The target is FliJ from Enterobacterales, a helical protein of the flagellar export apparatus.

Target sequence: MKIPSALEVLRARAREDSDVAAKALGQVRHACQQAAARLDQLLAYELEYRQKLQSGLARGMVSGDYENFQQFILTLETAIAQHRYTLNQWKEKVQQAIALWQDKQQRLNALSTLHSRQEQAAQVRENRLDQKKMDEFARRAADARRNNS

The site spans two helices and the loop between them, mixing aromatic and aliphatic side chains with polar and charged ones. The binder is a nanobody that meets it through CDR2 (binder positions 52 to 59 here) and CDR3 (100 to 106).

Starting design: QVQLVESGGGSVQAGGSLRLSCAASGTTSSIAIMGWFRQAPGKEREGVAALVTAINFTYYADSVKGRFTVSLDNAKNTVYLQMNSLKPEDTALYYCAAQTPLTIYFLNEKDYDYWGQGTQVTVSA

This is the structural model for those sequences.
């Protein structure tokens, strides 16, 4: 195994950094999706409950039941407000993770371009050396045939 | 499909405490409300306590308010009923129950779709 160049070492590190950032972004997106789903569930609960409460009032529900339903609605509204705040926090974290991942991708892309140029130049140099060796080999073989004639 | 299994029943003297457990299995994410009901000999089954799982909202029958506490352990899908200051009148077969659609009544047994087998609580004078 040949010793990697400084550019190869930097590129490998940039690839690792990009992979770590991509994984972190995925995790934060998943958490954000879970928070959004939870908020949607609570909003659906509130809508269904208010509709059923309105229907129950039309049927003449007992006043003691009404106080309990009011306590439930207040608790539910508080939970909804808390989850809206949590969701906004996750949305902010997603934006921060996207920015970090984009930064790591840009560095990886820049180093990959430089690495490709270095490999291309090295391949051109190697092809010239191989051609020179093959030309010299053919010349020596041709000289040997003429001398042995 | 939800399955409920109660445990923790037993005999205790008046003033004592017991904690009932209800382990839920199956499609437990669909459960909106967990409830505890009880039936004393010769009486109709009555609601004791309920918990709305999404927000940990708790509701209690007047007869147990201040003495009983319902709680949820989401990691174990288990609902607990802590019963303190027990009275002979609390003697009953205690049932765990679950409803999947959210309803406006917390202790109406007709709204509960899934039921456990019951666990006996006996409180002696």
């Amino acid at each position: 195994m040949k010793i990697p160049s400084a550019l190869e070492v930097l590129r490998a590190r940039a690839r690792e950094d990009s992979d770590v950032a991509a994984k972190a972004l995925g995790q934060v997106r998943h958490a954000c999706q879970q928070a959004a789903a939870r908020l949607d569930q609570l909003l659906a609960y509130e809508l269904e409950y208010r509709q059923k409460l309105q229907s129950g009032l039309a049927r003449g529900m007992v006043s003691g039941d009404y106080e309990n339903f009011q306590q439930f609605i207040l608790t539910l509204e508080t939970a909804i407000a808390q989850h809206r705040y949590t969701l906004n926090q996750w949305k902010e974290k997603v934006q921060q993770a996207i920015a970090l991942w984009q930064d790591k991708q840009q560095r990886l892309n820049a180093l990959s371009t430089l690495h490709s140029r270095q490999e291309q130049a090295a391949q051109v140099r190697e092809n010239r050396l191989d051609q020179k060796k093959m030309d010299e080999f053919a010349r020596r073989a041709a000289d040997a045939r003429r001398n042995n004639s | 499909q939800v399955q409920l299994v109660e445990s923790g029943g037993g005999s205790v003297q008046a003033g004592g405490s017991l904690r009932l457990s209800c382990a839920a299995s199956g499609t437990t994410s669909s459960i909106a409300i967990m409830g505890w009901f009880r039936q004393a000999p010769g009486k109709e089954r009555e609601g004791v306590a309920a918990l709305v799982t999404a927000i940990n909202f708790t509701y209690y029958a007047d007869s147990v308010k201040g003495r009983f506490t319902v709680s949820l352990d989401n990691a174990k899908n288990t609902v607990y009923l802590q019963m303190n200051s027990l009275k002979p009148e609390d003697t009953a077969l205690y049932y765990c129950a679950a409803q999947t659609p959210l309803t406006i009544y917390f202790l109406n047994e007709k709204d509960y779709d899934y039921w456990g087998q019951g666990t006996q609580v006996t409180v002696s004078a």

Numbering is sequential along each chain, not an antibody scheme, and residues belong to the binder unless marked as the target's or FliJ's. All structures and outcomes are computed, and none has been confirmed by experiment.

## Mutant 1

V52->M/F57->N alters two CDR2 residues: V52 rests on target F72, and F57 on target Q71, F72 and T75. The mutant ranks lower than the start and has no reliable pose. A small amide may be a poor substitute for the broad ring.

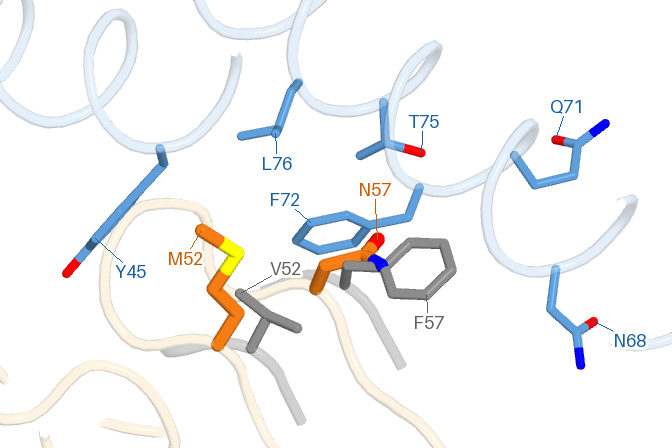
F57->N/V52->M near target Q71, F72 and T75, with old side chains gray, new ones orange and target residues blue. Here and below, any dashes link polar atoms that lie close in one sampled model; only those that persist from model to model count as bonds in the text.

## Mutant 2

In Y59->F/I104->V, the original tyrosine hydrogen-bonds to target N68, while the isoleucine lies against target Y49, K52, L53 and F69. The calculation disfavors the pair. No dependable pose emerges, though removing a bonding hydroxyl or shrinking a packed side chain could each be costly.

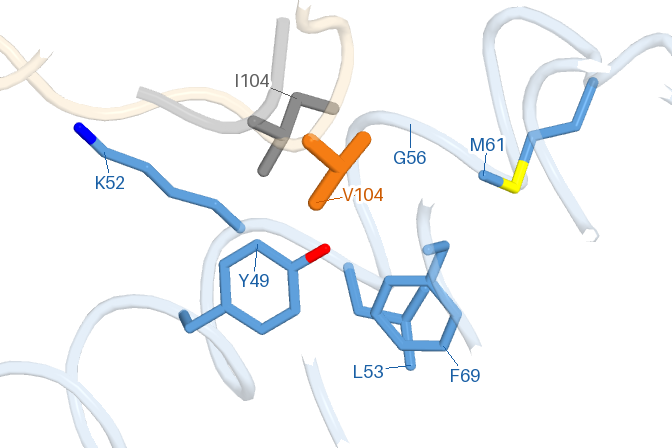
I104->V among target Y49, K52, L53 and F69.

## Mutant 3

Y59->V/T103->L replaces the same partner of target N68, along with a threonine that grazes target Y49 and K52. It ranks lower. Its placement is uncertain, but valine cannot supply the tyrosine's hydrogen bond, which may contribute.

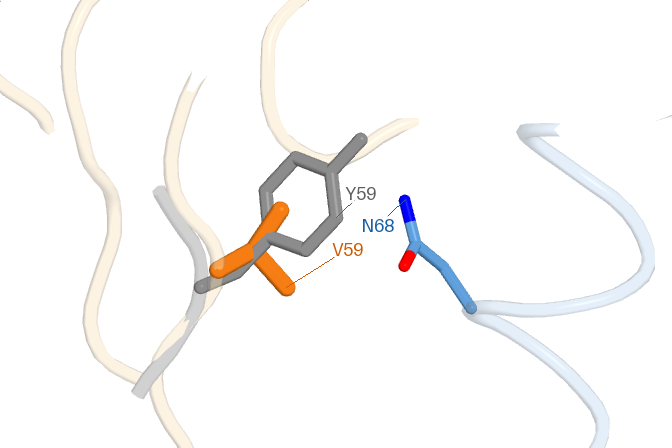
Y59->V beside target N68.

## Mutant 4

L102->R/Y105->W/F106->M reworks CDR3, where L102 contacts target Y45, Y49 and K52, Y105 meets target D65 and F69, and F106 touches target F72. The combination is predicted to be harmful, so the start remains the running best. Without a trustworthy pose, one can only suspect that arginine's charge is awkward where leucine meets aromatic rings.

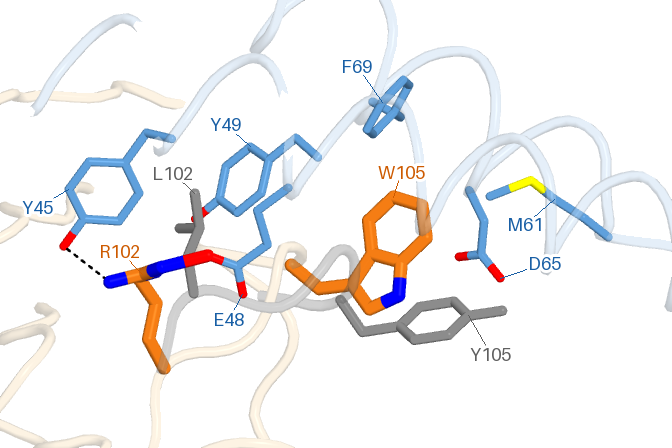
L102->R/Y105->W with target Y45, Y49, D65 and F69.

## Mutant 5

Before A54->F/I104->L, the alanine touches target Y45 and bonds through its backbone to target R38, while I104 sits against target Y49, K52, L53 and F69. The mutant ranks higher and becomes the running best. F54 keeps alanine's contacts and adds target L42 and F72, while L104 retains isoleucine's partners. The ring probably covers more nonpolar surface, and leucine may fit better, but their contributions cannot be separated.

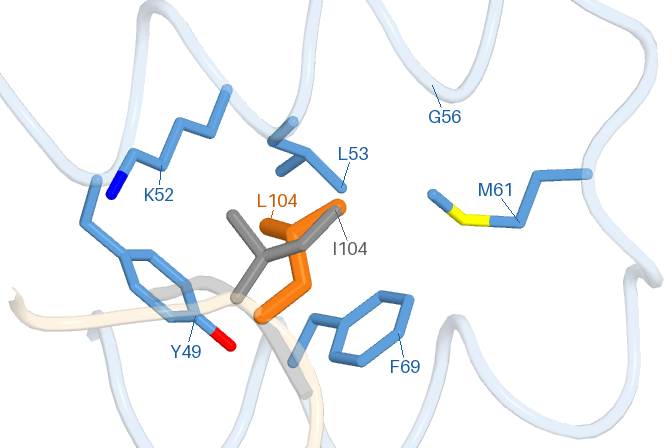
I104->L among target Y49, K52, L53 and F69.

## Mutant 6

Y59->W/L104->I/Y105->D restores isoleucine beside target Y49 and replaces the tyrosines that contact target N68, D65 and F69. It is disfavored by the calculation. W59 loses the hydrogen bond to target N68, I104 loses target Y49, and D105 lands near target D65, where the two negative charges likely repel.

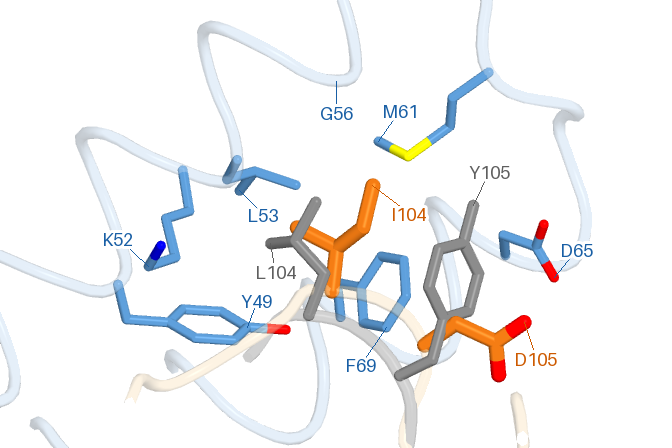
L104->I/Y105->D with target Y49, L53, D65 and F69.

## Mutant 7

F54->P/T103->P/Y105->N affects F54, backbone-bonded to target R38, the lightly engaged T103, and Y105, which covers target D65 and F69. The result ranks far lower, with no reliable pose. Two rings disappear, and the prolines may also distort both loops by restricting their backbones.

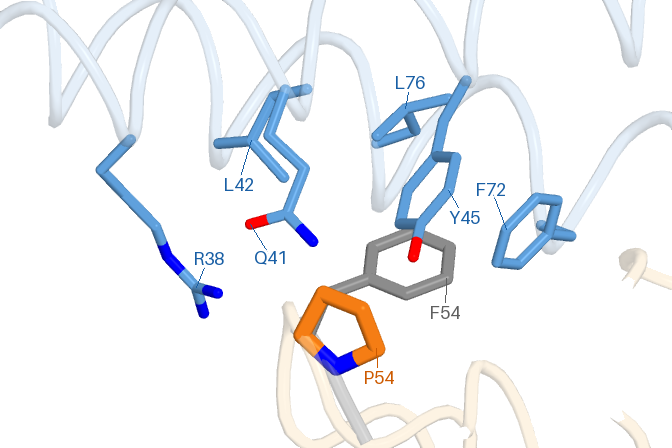
F54->P near target R38, L42, Y45 and F72.

## Mutant 8

F54->T/Y59->N/L104->V shrinks the residues facing target Y45, N68 and Y49, respectively. The calculation strongly disfavors it. The nanobody adopts a different pose, with T54 at target N68, N59 brushing target Y45, and V104 against target L42, F72, T75 and L76. Trimming three side chains together probably leaves too little to hold the original arrangement.

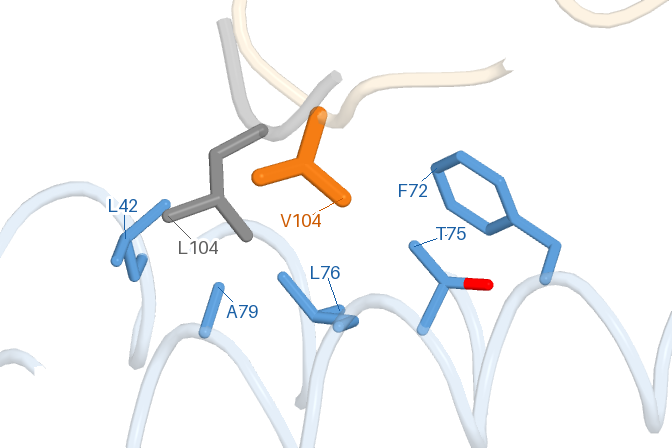
L104->V near target L42, F72, T75 and L76, with the old binder laid onto the new pose.

## Mutant 9

L102->F/L104->I exchanges two leucines that both contact target Y49 and K52, with L102 also reaching target Y45 and F72. This ranks lower. F102 gains target E48 but loses target F72 and its backbone bond to target K52. I104 gives up target L53, and F54 leaves target F72, suggesting that the new shapes disturb neighboring packing despite remaining hydrophobic.

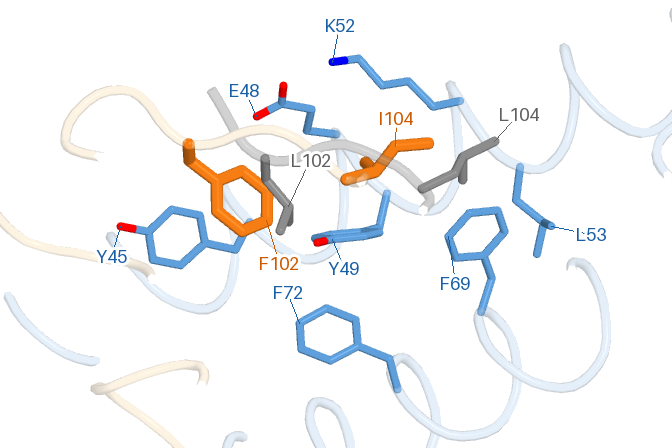
L104->I/L102->F with target Y45, E48, Y49, K52 and L53.

## Mutant 10

T100->R/P101->A/T103->E changes three CDR3 residues. T100 has no consistent partner, P101 skims target E48, and T103 grazes target Y49 and K52. The set is predicted to be helpful and joins the running best. E103 forms a salt bridge with target K52, and F106 gains target Y49, while R100 and A101 make no lasting contact. Charge pairing is a plausible explanation, although the other replacements could influence the loop's shape.

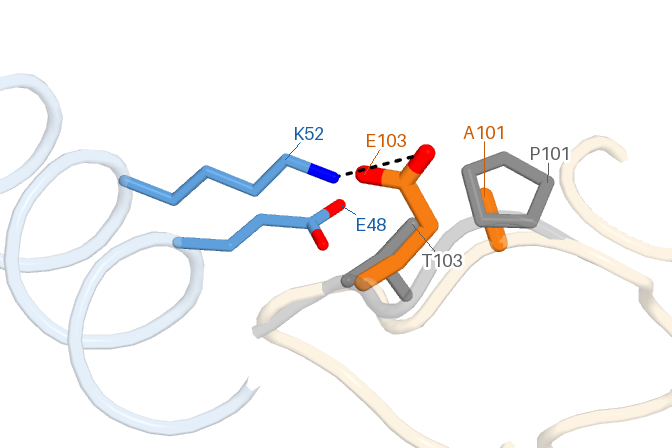
T103->E/P101->A beside target E48 and K52.

## Mutant 11

In N56->G/F57->Y, the outgoing asparagine brushes target T75, and the phenylalanine lies across target Q71, F72 and T75. The calculation favors this mutant, making it the running best. Y57 preserves that packing and hydrogen-bonds to target N68, Y59 now bonds to target D65, and F54's intermittent contact with target L42 returns. The added hydroxyl seems to extend the polar network, perhaps helped by glycine's flexibility, but neither replacement is tested alone.

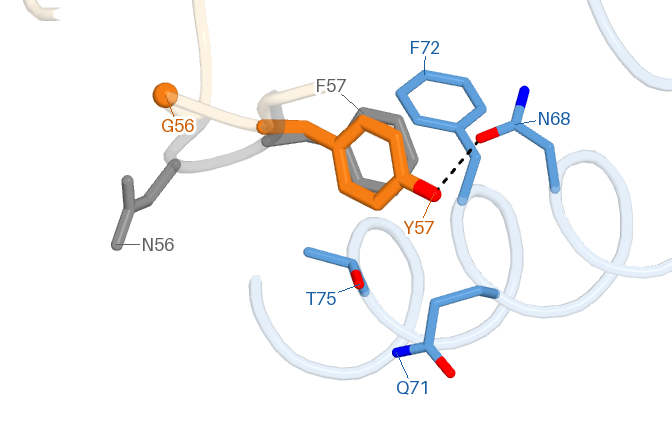
F57->Y/N56->G with target N68, Q71, F72 and T75.

## Mutant 12

F54->L/L104->I replaces the ring against target L42 and Y45 and the leucine against target Y49, K52, L53 and F69. It ranks lower. L54 adds packing with target R38 and Q41 but loses its backbone bond, and I104 trades target F69 for target M61. Y57, Y59 and L102 each shed a contact too, so the cost may be spread across the interface.

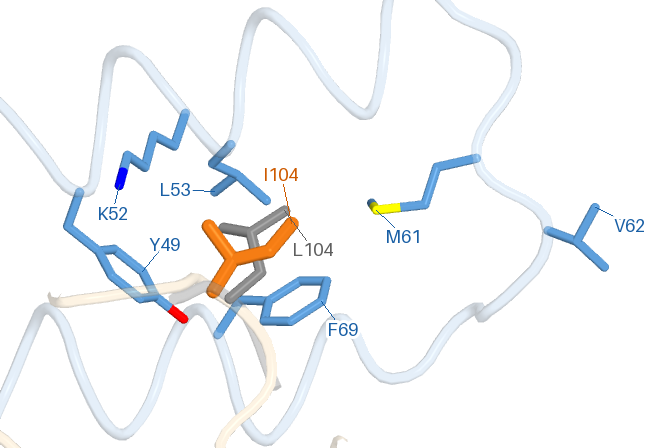
L104->I among target Y49, L53, M61 and F69.

## Mutant 13

F54->P/I55->L/L104->G alters the same two positions plus I55, which nestles against target F72, T75 and L76. It is predicted to be very harmful. The complex cannot be modelled with confidence, but removing both the F54 ring and the L104 side chain likely strips packing from each loop.

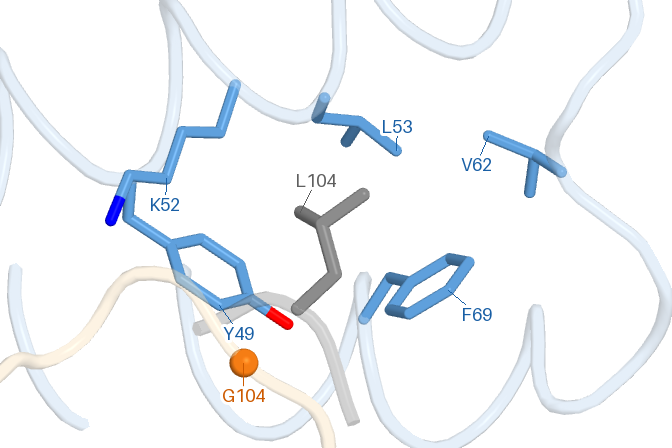
L104->G near target Y49, K52, L53 and F69, with the mutant laid onto the earlier design's pose.

## Mutant 14

Before F54->R/Y59->F, F54 contacts target R38, L42 and Y45, and Y59 hydrogen-bonds to target D65. The mutant ranks far lower. R54 keeps only target Y45, F59 keeps only target N68, and Y57 and Y105 lose their hydrogen bonds. Arginine probably suits a nonpolar patch near target R38 poorly, while the missing hydroxyl may unsettle the polar network.

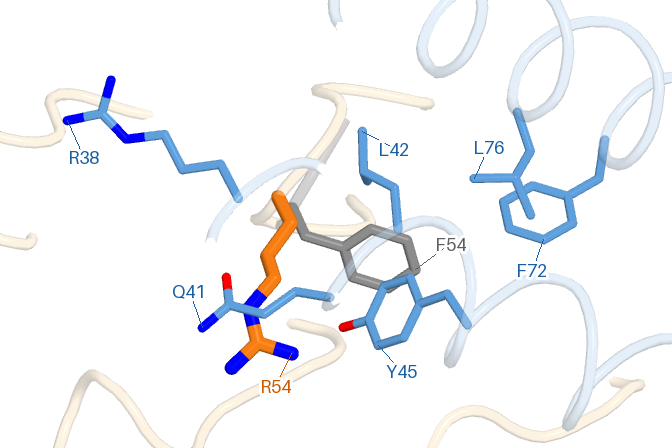
F54->R near target R38, L42 and Y45.

## Mutant 15

E103->D/L104->I/F106->Y involves the salt bridge to target K52, the leucine beside target L53 and F69, and the ring on target Y49 and F72. These conservative replacements are strongly disfavored together and yield no dependable pose. A shorter acid, shifted branching or a hydroxyl amid aromatic packing could each be responsible.

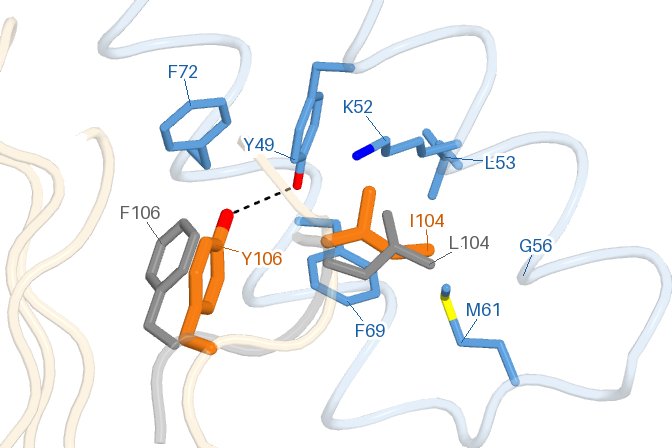
L104->I/F106->Y with target Y49, L53, F69 and F72.

## Mutant 16

F54->L/Y57->F/Y105->G changes three aromatics. F54 rests on target L42 and Y45, Y57 bonds to target N68, and Y105 bonds to the backbone of target S63 while covering target D65 and F69. The mutant ranks far lower. L54 retains the old partners, but F57 loses target N68, G105 scarcely reaches target F69, and Y59 shifts its bond from target D65 to target N68. The lost tyrosine contacts likely contribute.

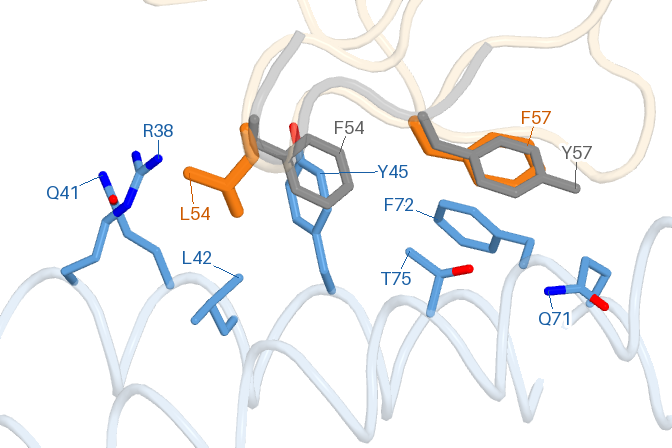
F54->L/Y57->F with target L42, Y45, Q71 and F72.

## Mutant 17

Y59->N/Y105->W replaces the tyrosines that hydrogen-bond to FliJ's D65 and S63. The calculation disfavors it. N59 has no steady partner, and Y57 loses target N68. W105 touches target M61 and F69, and L104 also gains target M61, but this added packing apparently does not offset the lost hydrogen bonds.

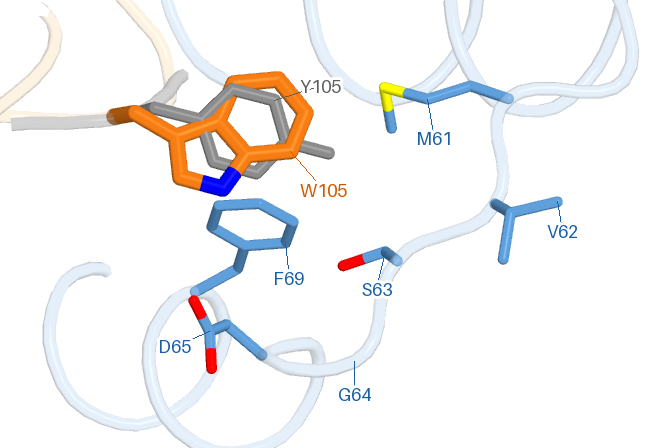
Y105->W near target M61, S63, D65 and F69.

## The resulting design

Mutant 11 is the overall best, carrying A54->F/N56->G/F57->Y/T100->R/P101->A/T103->E/I104->L. It ranks far higher than the start, and its interface is predicted with moderate confidence.

Final sequence: QVQLVESGGGSVQAGGSLRLSCAASGTTSSIAIMGWFRQAPGKEREGVAALVTFIGYTYYADSVKGRFTVSLDNAKNTVYLQMNSLKPEDTALYYCAAQRALELYFLNEKDYDYWGQGTQVTVSA

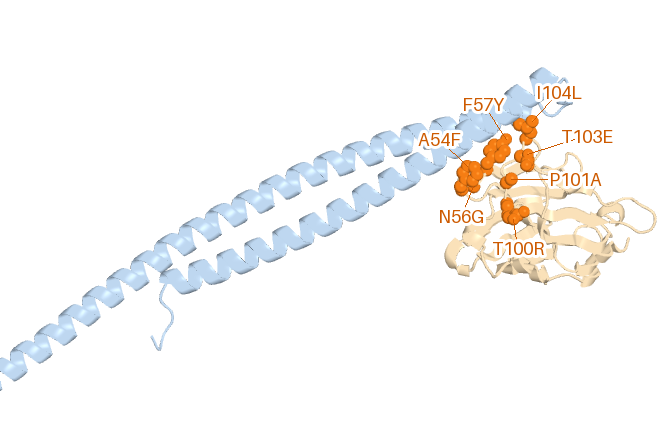
The whole final complex, with the target pale blue, the binder pale orange and side chains that differ from the start as orange spheres.

The predictions favor hydrophobic coverage of FliJ's helices. In CDR2, this means an aromatic F54 on target L42 and Y45, with aliphatic V52 and I55 around target F72. In CDR3, it means L102 and F106 on target Y49 and F72, and L104 against target Y49, K52, L53 and F69.

They also favor specific polar partners: glutamate at 103 for target K52, and tyrosines at 57, 59 and 105 for target N68, D65 and the S63 backbone, respectively.

Because every mutant combines replacements, these preferences are inferences. The calculations argue against proline or arginine at 54, smaller or beta-branched residues at 104, an acid at 105 beside target D65, and giving up the three tyrosines' rings or hydroxyls.